# Side-chain substitutions in a minibinder against an ArsR family regulator

The target was an ArsR family transcriptional regulator from Methanosarcinaceae.

Target sequence: MAEKLNLKVMELLDGKQLSISGLSRELKAEGIEEHRLVLTGYLRALRDLELLEERKVPPSKIYALPEKGRDPLAEKGRDPLAEKGREPGPTALSASEDIYLIFRTYLLKIDLDFRIPVGVYVISRLFERPCFRRELKLAGITQKHLDQYMEKPGMVCEVSDSSLKKARADITKIEVPADDPAYEIRENREEVTRFANEVLAGMVKHRMDLEGLVAKSKQTTLLP

Starting binder sequence: GKQEIYERMQEPVQRMKRFVVKRAELLAELAATAGDEGLAKERAEKEEEVAHINNMLPHLQQRLNIVIEEGKEKYGMTDEEIAAEIADIQAQ

Structure prediction before any mutation:
Amino acid sequence: MAEKLNLKVMELLDGKQLSISGLSRELKAEGIEEHRLVLTGYLRALRDLELLEERKVPPSKIYALPEKGRDPLAEKGRDPLAEKGREPGPTALSASEDIYLIFRTYLLKIDLDFRIPVGVYVISRLFERPCFRRELKLAGITQKHLDQYMEKPGMVCEVSDSSLKKARADITKIEVPADDPAYEIRENREEVTRFANEVLAGMVKHRMDLEGLVAKSKQTTLLP
Amino acid sequence: GKQEIYERMQEPVQRMKRFVVKRAELLAELAATAGDEGLAKERAEKEEEVAHINNMLPHLQQRLNIVIEEGKEKYGMTDEEIAAEIADIQAQ
Repeated sequence: MAEKLNLKVMELLDGKQLSISGLSRELKAEGIEEHRLVLTGYLRALRDLELLEERKVPPSKIYALPEKGRDPLAEKGRDPLAEKGREPGPTALSASEDIYLIFRTYLLKIDLDFRIPVGVYVISRLFERPCFRRELKLAGITQKHLDQYMEKPGMVCEVSDSSLKKARADITKIEVPADDPAYEIRENREEVTRFANEVLAGMVKHRMDLEGLVAKSKQTTLLP
Repeated sequence: GKQEIYERMQEPVQRMKRFVVKRAELLAELAATAGDEGLAKERAEKEEEVAHINNMLPHLQQRLNIVIEEGKEKYGMTDEEIAAEIADIQAQ
């Protein structure tokens, strides 16, 4: 049992990373059903043996194979916020992607109908350039959801510009494929601006020690 | 290798095919309802969708061209190999 579970966990994490909830669902889909406390203890044991990496991505922990031999462009979209029954969480993490994990935490709280335009708006404002598809995917937007959104006219348009090729090459914290599209807001709405402000405020409160300045009823959930 | 290029060609080719088909359907519906003032709102929505498709197709073509040129430069892919793969994807 433990040997079979070990091999299966290692297989499920090949090229991706998953929360405990994501691992439990994947194991169940393959006919392996374990109590969450048993799975938690098992994952910690594998981490202590250096067979897995554990990374805190509030409100959860994410498990992956050690970064050696991982493709940093491997499919993301597994699981830390799947308790809402929505999109899968991130697949691959590095220290250079920490801002996108924080962004993901707050973006995925936004109503699904506005999530993509809010994501594009925030990145565009924060970095003063079009938002690449890779950035939305790091922030937890699935390829499927983005493709469906772009099938119809909406608040977001795709930017076509050879100048973005140079910007991709100059971005050193993440790898952006040469053919990756980028997006900007075509038609902004007040809801997008309001939600974007909520996301940005959450990101600031997450990054900065604001204890003693924030109303106590809202304070402590923003600290790591 | 060449398989990486083929995988990256999938989405833009499939989406261009879907958009071309959808545009043809919308244009046929607009022709069939020409002059029908009772459908003015529905017709305007279809016209906007056609304009969206016309904006999207050049972007998809440009992305496909970037992938194709990378395949030619990195892996020596020929025009014949690329045309065959496009045809295979369109047949899916």

All structures were computer models, and every effect on binding was predicted from them rather than measured.

## Trial 1: E11Y, R18H and H52D

With E11Y, R18H and H52D in the starting binder, predicted affinity fell sharply. E11 had formed a salt bridge with target R133, and R18 with target E151, while H52 had hydrogen-bonded to the target backbone at M150 and K152. The variant could not be placed reliably, and no single substitution could be blamed.

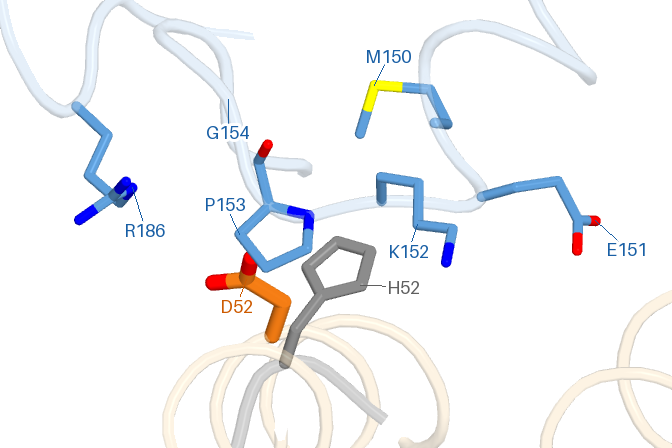
H52D overlaid on the earlier pose near target M150, K152 and P153, with the old side chain gray, the new one orange and target residues blue. The close-ups each come from a single predicted structure, whose polar contacts are dashed; the discussion ignores those that don't recur across predictions.

## Trial 2: H59N

H59N improved predicted binding. Histidine had rested against target E158 and S160 and hydrogen-bonded to the E158 backbone; asparagine kept only the E158 packing. Binder H52 lost its bond to target K152, but both it and binder R15 gained contacts with target M150, so the benefit may have been indirect. This design became the baseline.

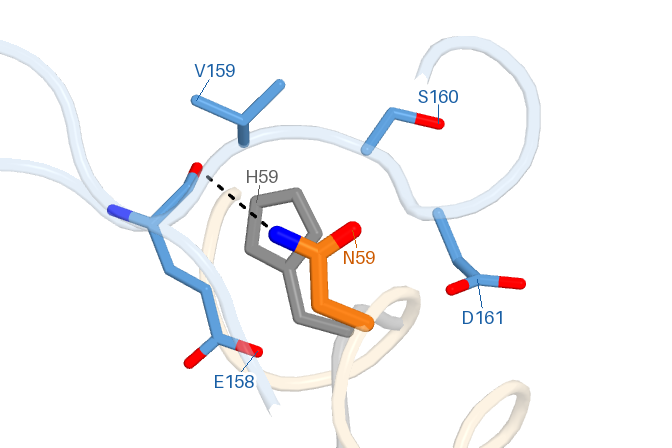
H59N beside target E158, V159, S160 and D161.

## Trial 3: R15Q

The R15Q variant was predicted to bind far worse. Arginine had formed salt bridges with target D147 and E151 and a hydrogen bond to the M150 backbone. No dependable binding mode emerged with neutral glutamine, suggesting that this acidic patch needed a positive partner.

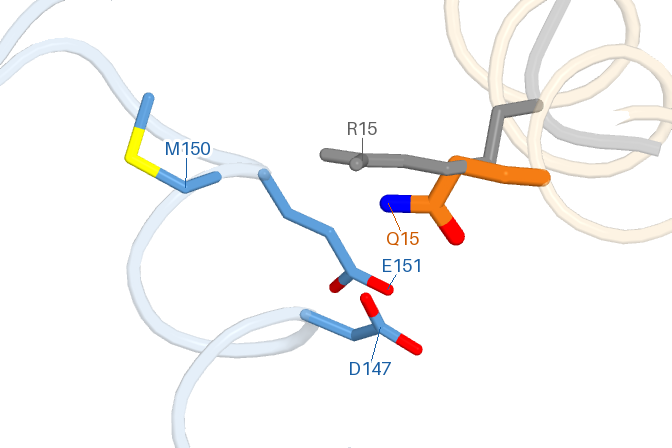
R15Q beside target D147, M150 and E151.

## Trial 4: M56F

Predicted affinity was much lower with M56F. Both side chains lay against target E158, but binder E49 lost its packing with target P153, as did binder H52 with target M150. The rigid ring may have fitted less easily than flexible methionine, disturbing its neighbors.

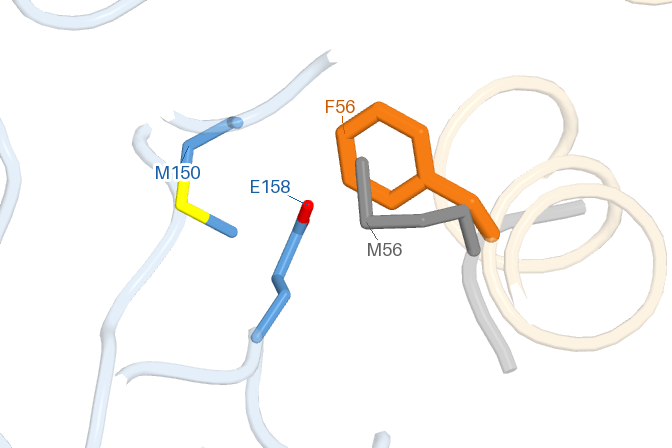
M56F with target M150 and E158.

## Trial 5: H52E

H52E was predicted to be very harmful. Histidine had nestled against target M150, K152 and P153 and bonded to the M150 backbone; the variant's placement was uncertain. Glutamate, like the earlier aspartate, offered neither a ring nor a side-chain hydrogen-bond donor, a likely reason for the loss.

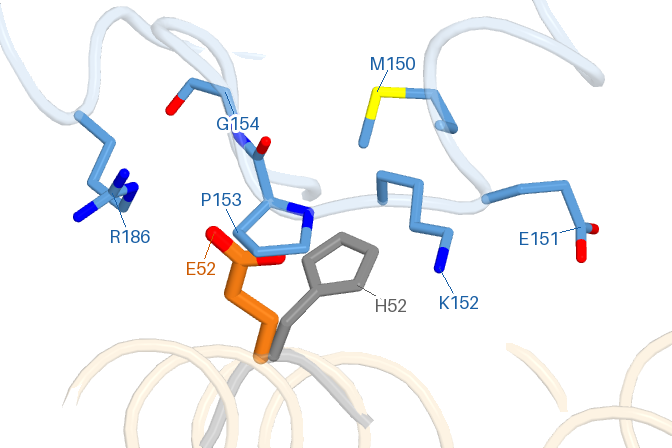
H52E overlaid on the earlier pose near target M150, K152 and P153.

## Trial 6: M56D

M56D greatly reduced predicted binding. Methionine's packing against target E158 gave way to a glancing contact with target M150, and binder R15 and H52 each lost an M150 contact. A short, charged side chain probably filled the space poorly and may have repelled E158.

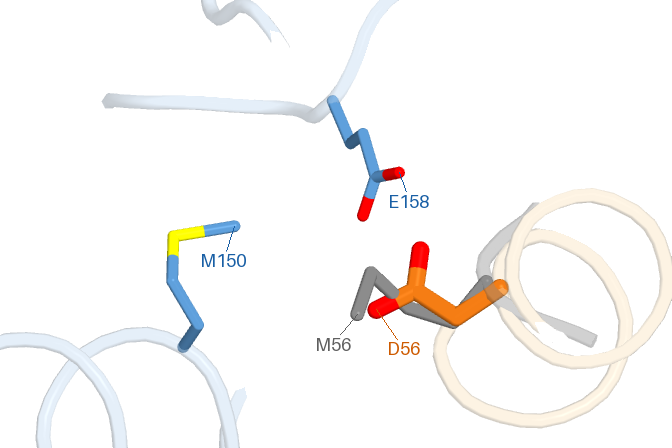
M56D with target M150 and E158.

## Trial 7: I66N

With I66N, predicted affinity fell. Isoleucine had covered target A178 and D179, whereas asparagine only grazed target D161. Binder R15 and H52 again lost contacts with target M150. Nonpolar packing seemed useful here, even against an acidic loop.

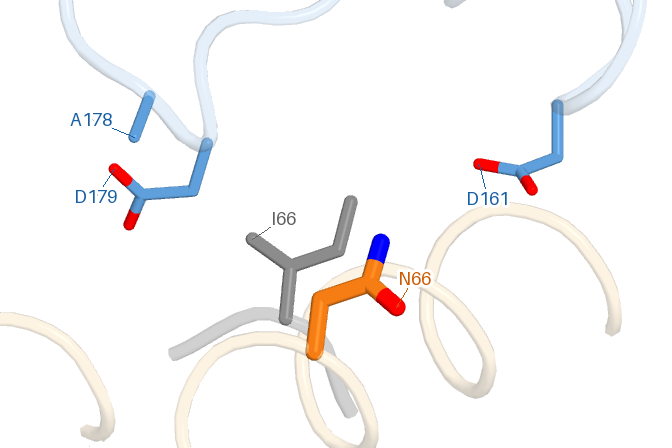
I66N near target D161, A178 and D179.

## Trial 8: A24P, E49W and Q62R

When A24P, E49W and Q62R were combined, predicted affinity rose. R62 kept glutamine's contact with target D161 and added a salt bridge to it. W49 gave up the salt bridge to target K152 but still lay against K152 and P153. Position 24 had no persistent target contact before or after.

Elsewhere, binder N59 gained a hydrogen bond to target E158. The new charge pair and the broad tryptophan ring were both plausible contributors, but neither was tested alone. All three substitutions entered the baseline.

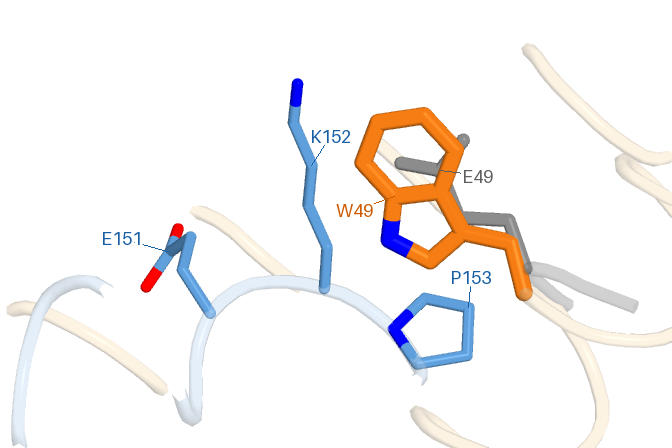
E49W beside target E151, K152 and P153.

## Trial 9: R8Y, R15L and I66K

The variant carrying R8Y, R15L and I66K was predicted to bind much worse. Y8 lost the salt bridge to target D179, L15 retained only packing with target D147, and K66 touched target D179 but no longer A178. The binder also shifted. Removing two arginines from acidic partners probably hurt, although the individual effects were not separated.

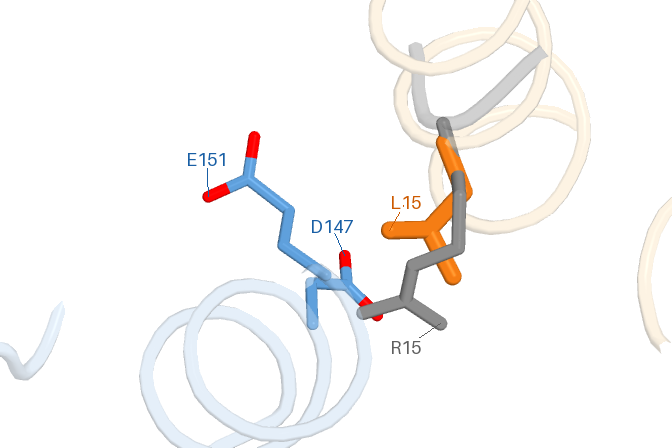
R15L near target D147 and E151, with the old binder overlaid on the new pose.

## Trial 10: H52Y

H52Y left predicted binding essentially unchanged. Tyrosine reproduced histidine's hydrogen bond to the target M150 backbone and its packing with M150, K152 and P153. Set against the acidic replacements, this suggested that the site accepted a ring able to donate a hydrogen bond. The baseline kept H52.

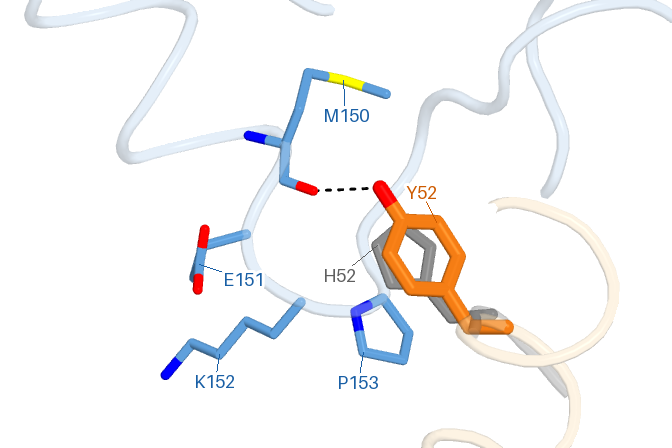
H52Y among target M150, E151, K152 and P153.

## Trial 11: R18N, N55Y and N59R

Together, R18N, N55Y and N59R lowered predicted affinity. Y55 preserved a bond to the target E158 backbone, but R59 made only faint contacts where asparagine had hydrogen-bonded to target E158 and V159. Target E151 lost two salt bridges, as binder R18 was replaced and binder R15 switched to E158. Either set of losses could have contributed.

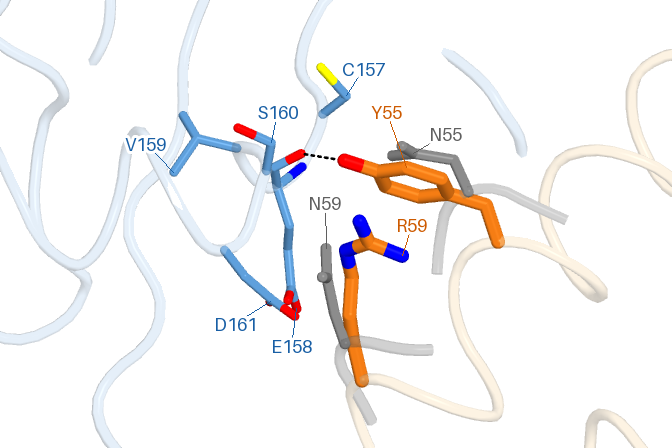
N59R and N55Y along target C157 to D161.

## Trial 12: I53S

I53S caused a steep fall in predicted affinity. Neither side chain made lasting contact with the target, so direct contacts did not explain it. Isoleucine may have supported the binder's own structure: among other changes, binder W49 lost its packing with target K152, and binder N59 its bond to target E158.

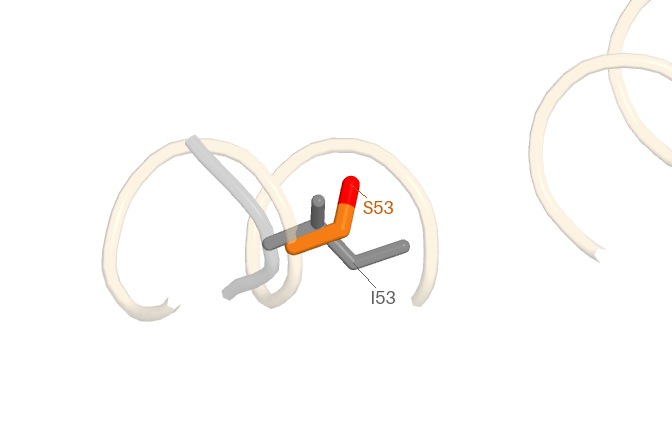
I53S, with no target residue close enough to be drawn.

## Trial 13: R63L

R63L was predicted to be strongly harmful. Leucine preserved packing with target D179 and P181 and removed a positive charge near target R133, but sacrificed the salt bridge to target E158. Binder R15 also lost several contacts, including its bridge to target E151. Arginine's attraction to E158 apparently outweighed any repulsion from R133.

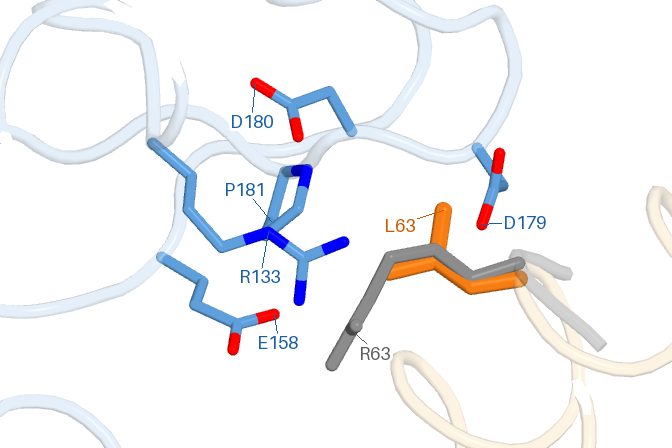
R63L among target R133, E158, D179 and P181.

## Trial 14: E7A, N59D and R63W

With E7A, N59D and R63W, predicted binding was greatly reduced. E7 had no regular target partner, but N59 and R63 had both engaged target E158. No trustworthy arrangement was found for the variant. Adding an acid near E158 while removing its positive partner was a plausible cause, though not an isolated one.

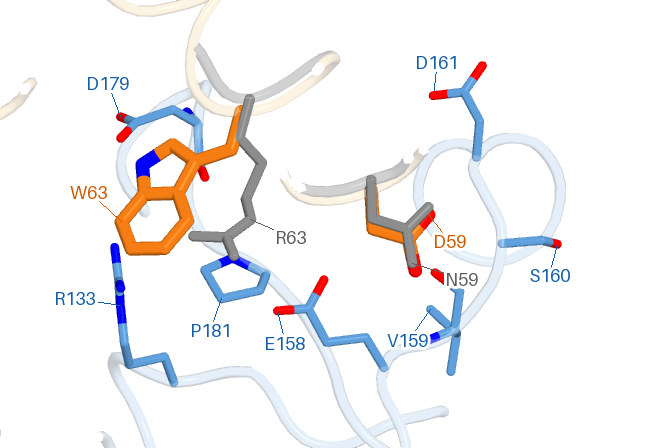
R63W and N59D overlaid on the earlier pose near target R133, E158, V159 and D179.

## Trial 15: E11Q, E48Q and R62K

The combination of E11Q, E48Q and R62K was predicted to bind worse. K62 maintained the salt bridge to target D161. Q11 exchanged a bridge to target R133 for contact with target Q143, while Q48 lost the bridge to target R186 and merely brushed P153. The two neutralized glutamates seemed the likelier cause.

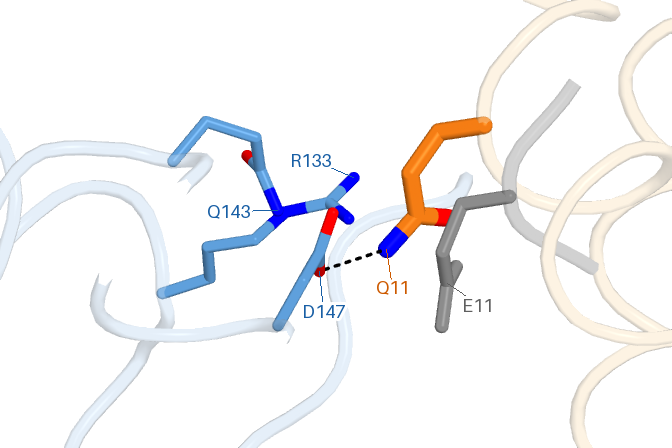
E11Q near target R133, Q143 and D147.

## Trial 16: R15F, E48K and V67A

After R15F, E48K and V67A, predicted affinity was far lower. F15 lay against target D147, M150 and E151 without arginine's hydrogen bond or salt bridge. K48 lost the pairing with target R186, and A67 scarcely reached target D179, which valine had contacted. Each could have contributed, and the result was consistent with a need for positive charge at position 15.

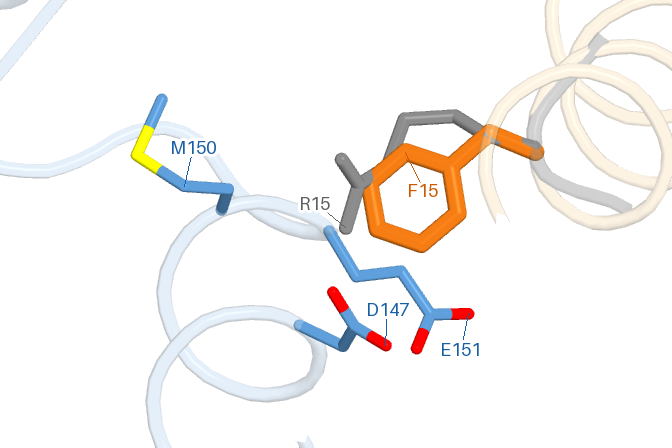
R15F near target D147, M150 and E151, with the old binder overlaid on the new pose.

## What the target favored

The best design came from trial 8 and carried A24P, E49W, H59N and Q62R. It was predicted to bind far better than the starting binder, with a confidently modelled interface.

Final binder sequence: GKQEIYERMQEPVQRMKRFVVKRPELLAELAATAGDEGLAKERAEKEEWVAHINNMLPNLQRRLNIVIEEGKEKYGMTDEEIAAEIADIQAQ

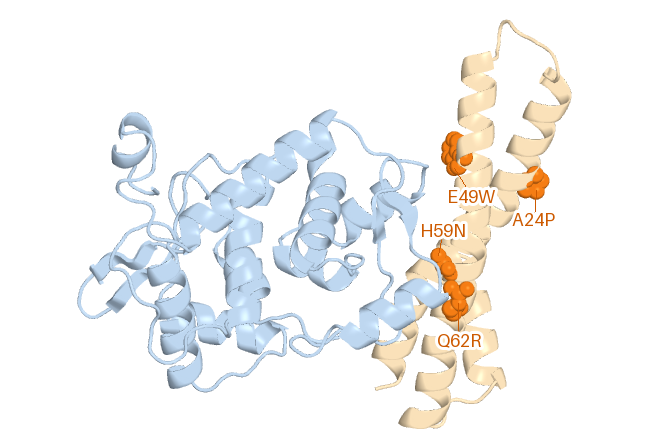
The final complex, with the target pale blue, the binder pale orange and side chains that differ from the start as orange spheres.

The predictions favored positive side chains facing the target's acids. Single substitutions supported binder R15 at target D147 and E151, and binder R63 at target E158. Binder R8, R18 and R62 paired with target D179, E151 and D161, and binder E11 and E48 with target R133 and R186, though these were tested only in combinations.

Among these charges, the models preferred a binder with a hydrogen-bonding ring at 52, flexible methionine at 56, asparagine at 59 and nonpolar isoleucine at 53 and 66, and they accommodated tryptophan at 49. They argued against removing the charge at 15 or 63, placing acids at 52 or 56, putting a bulky ring at 56, or using small polar residues at 53 or 66.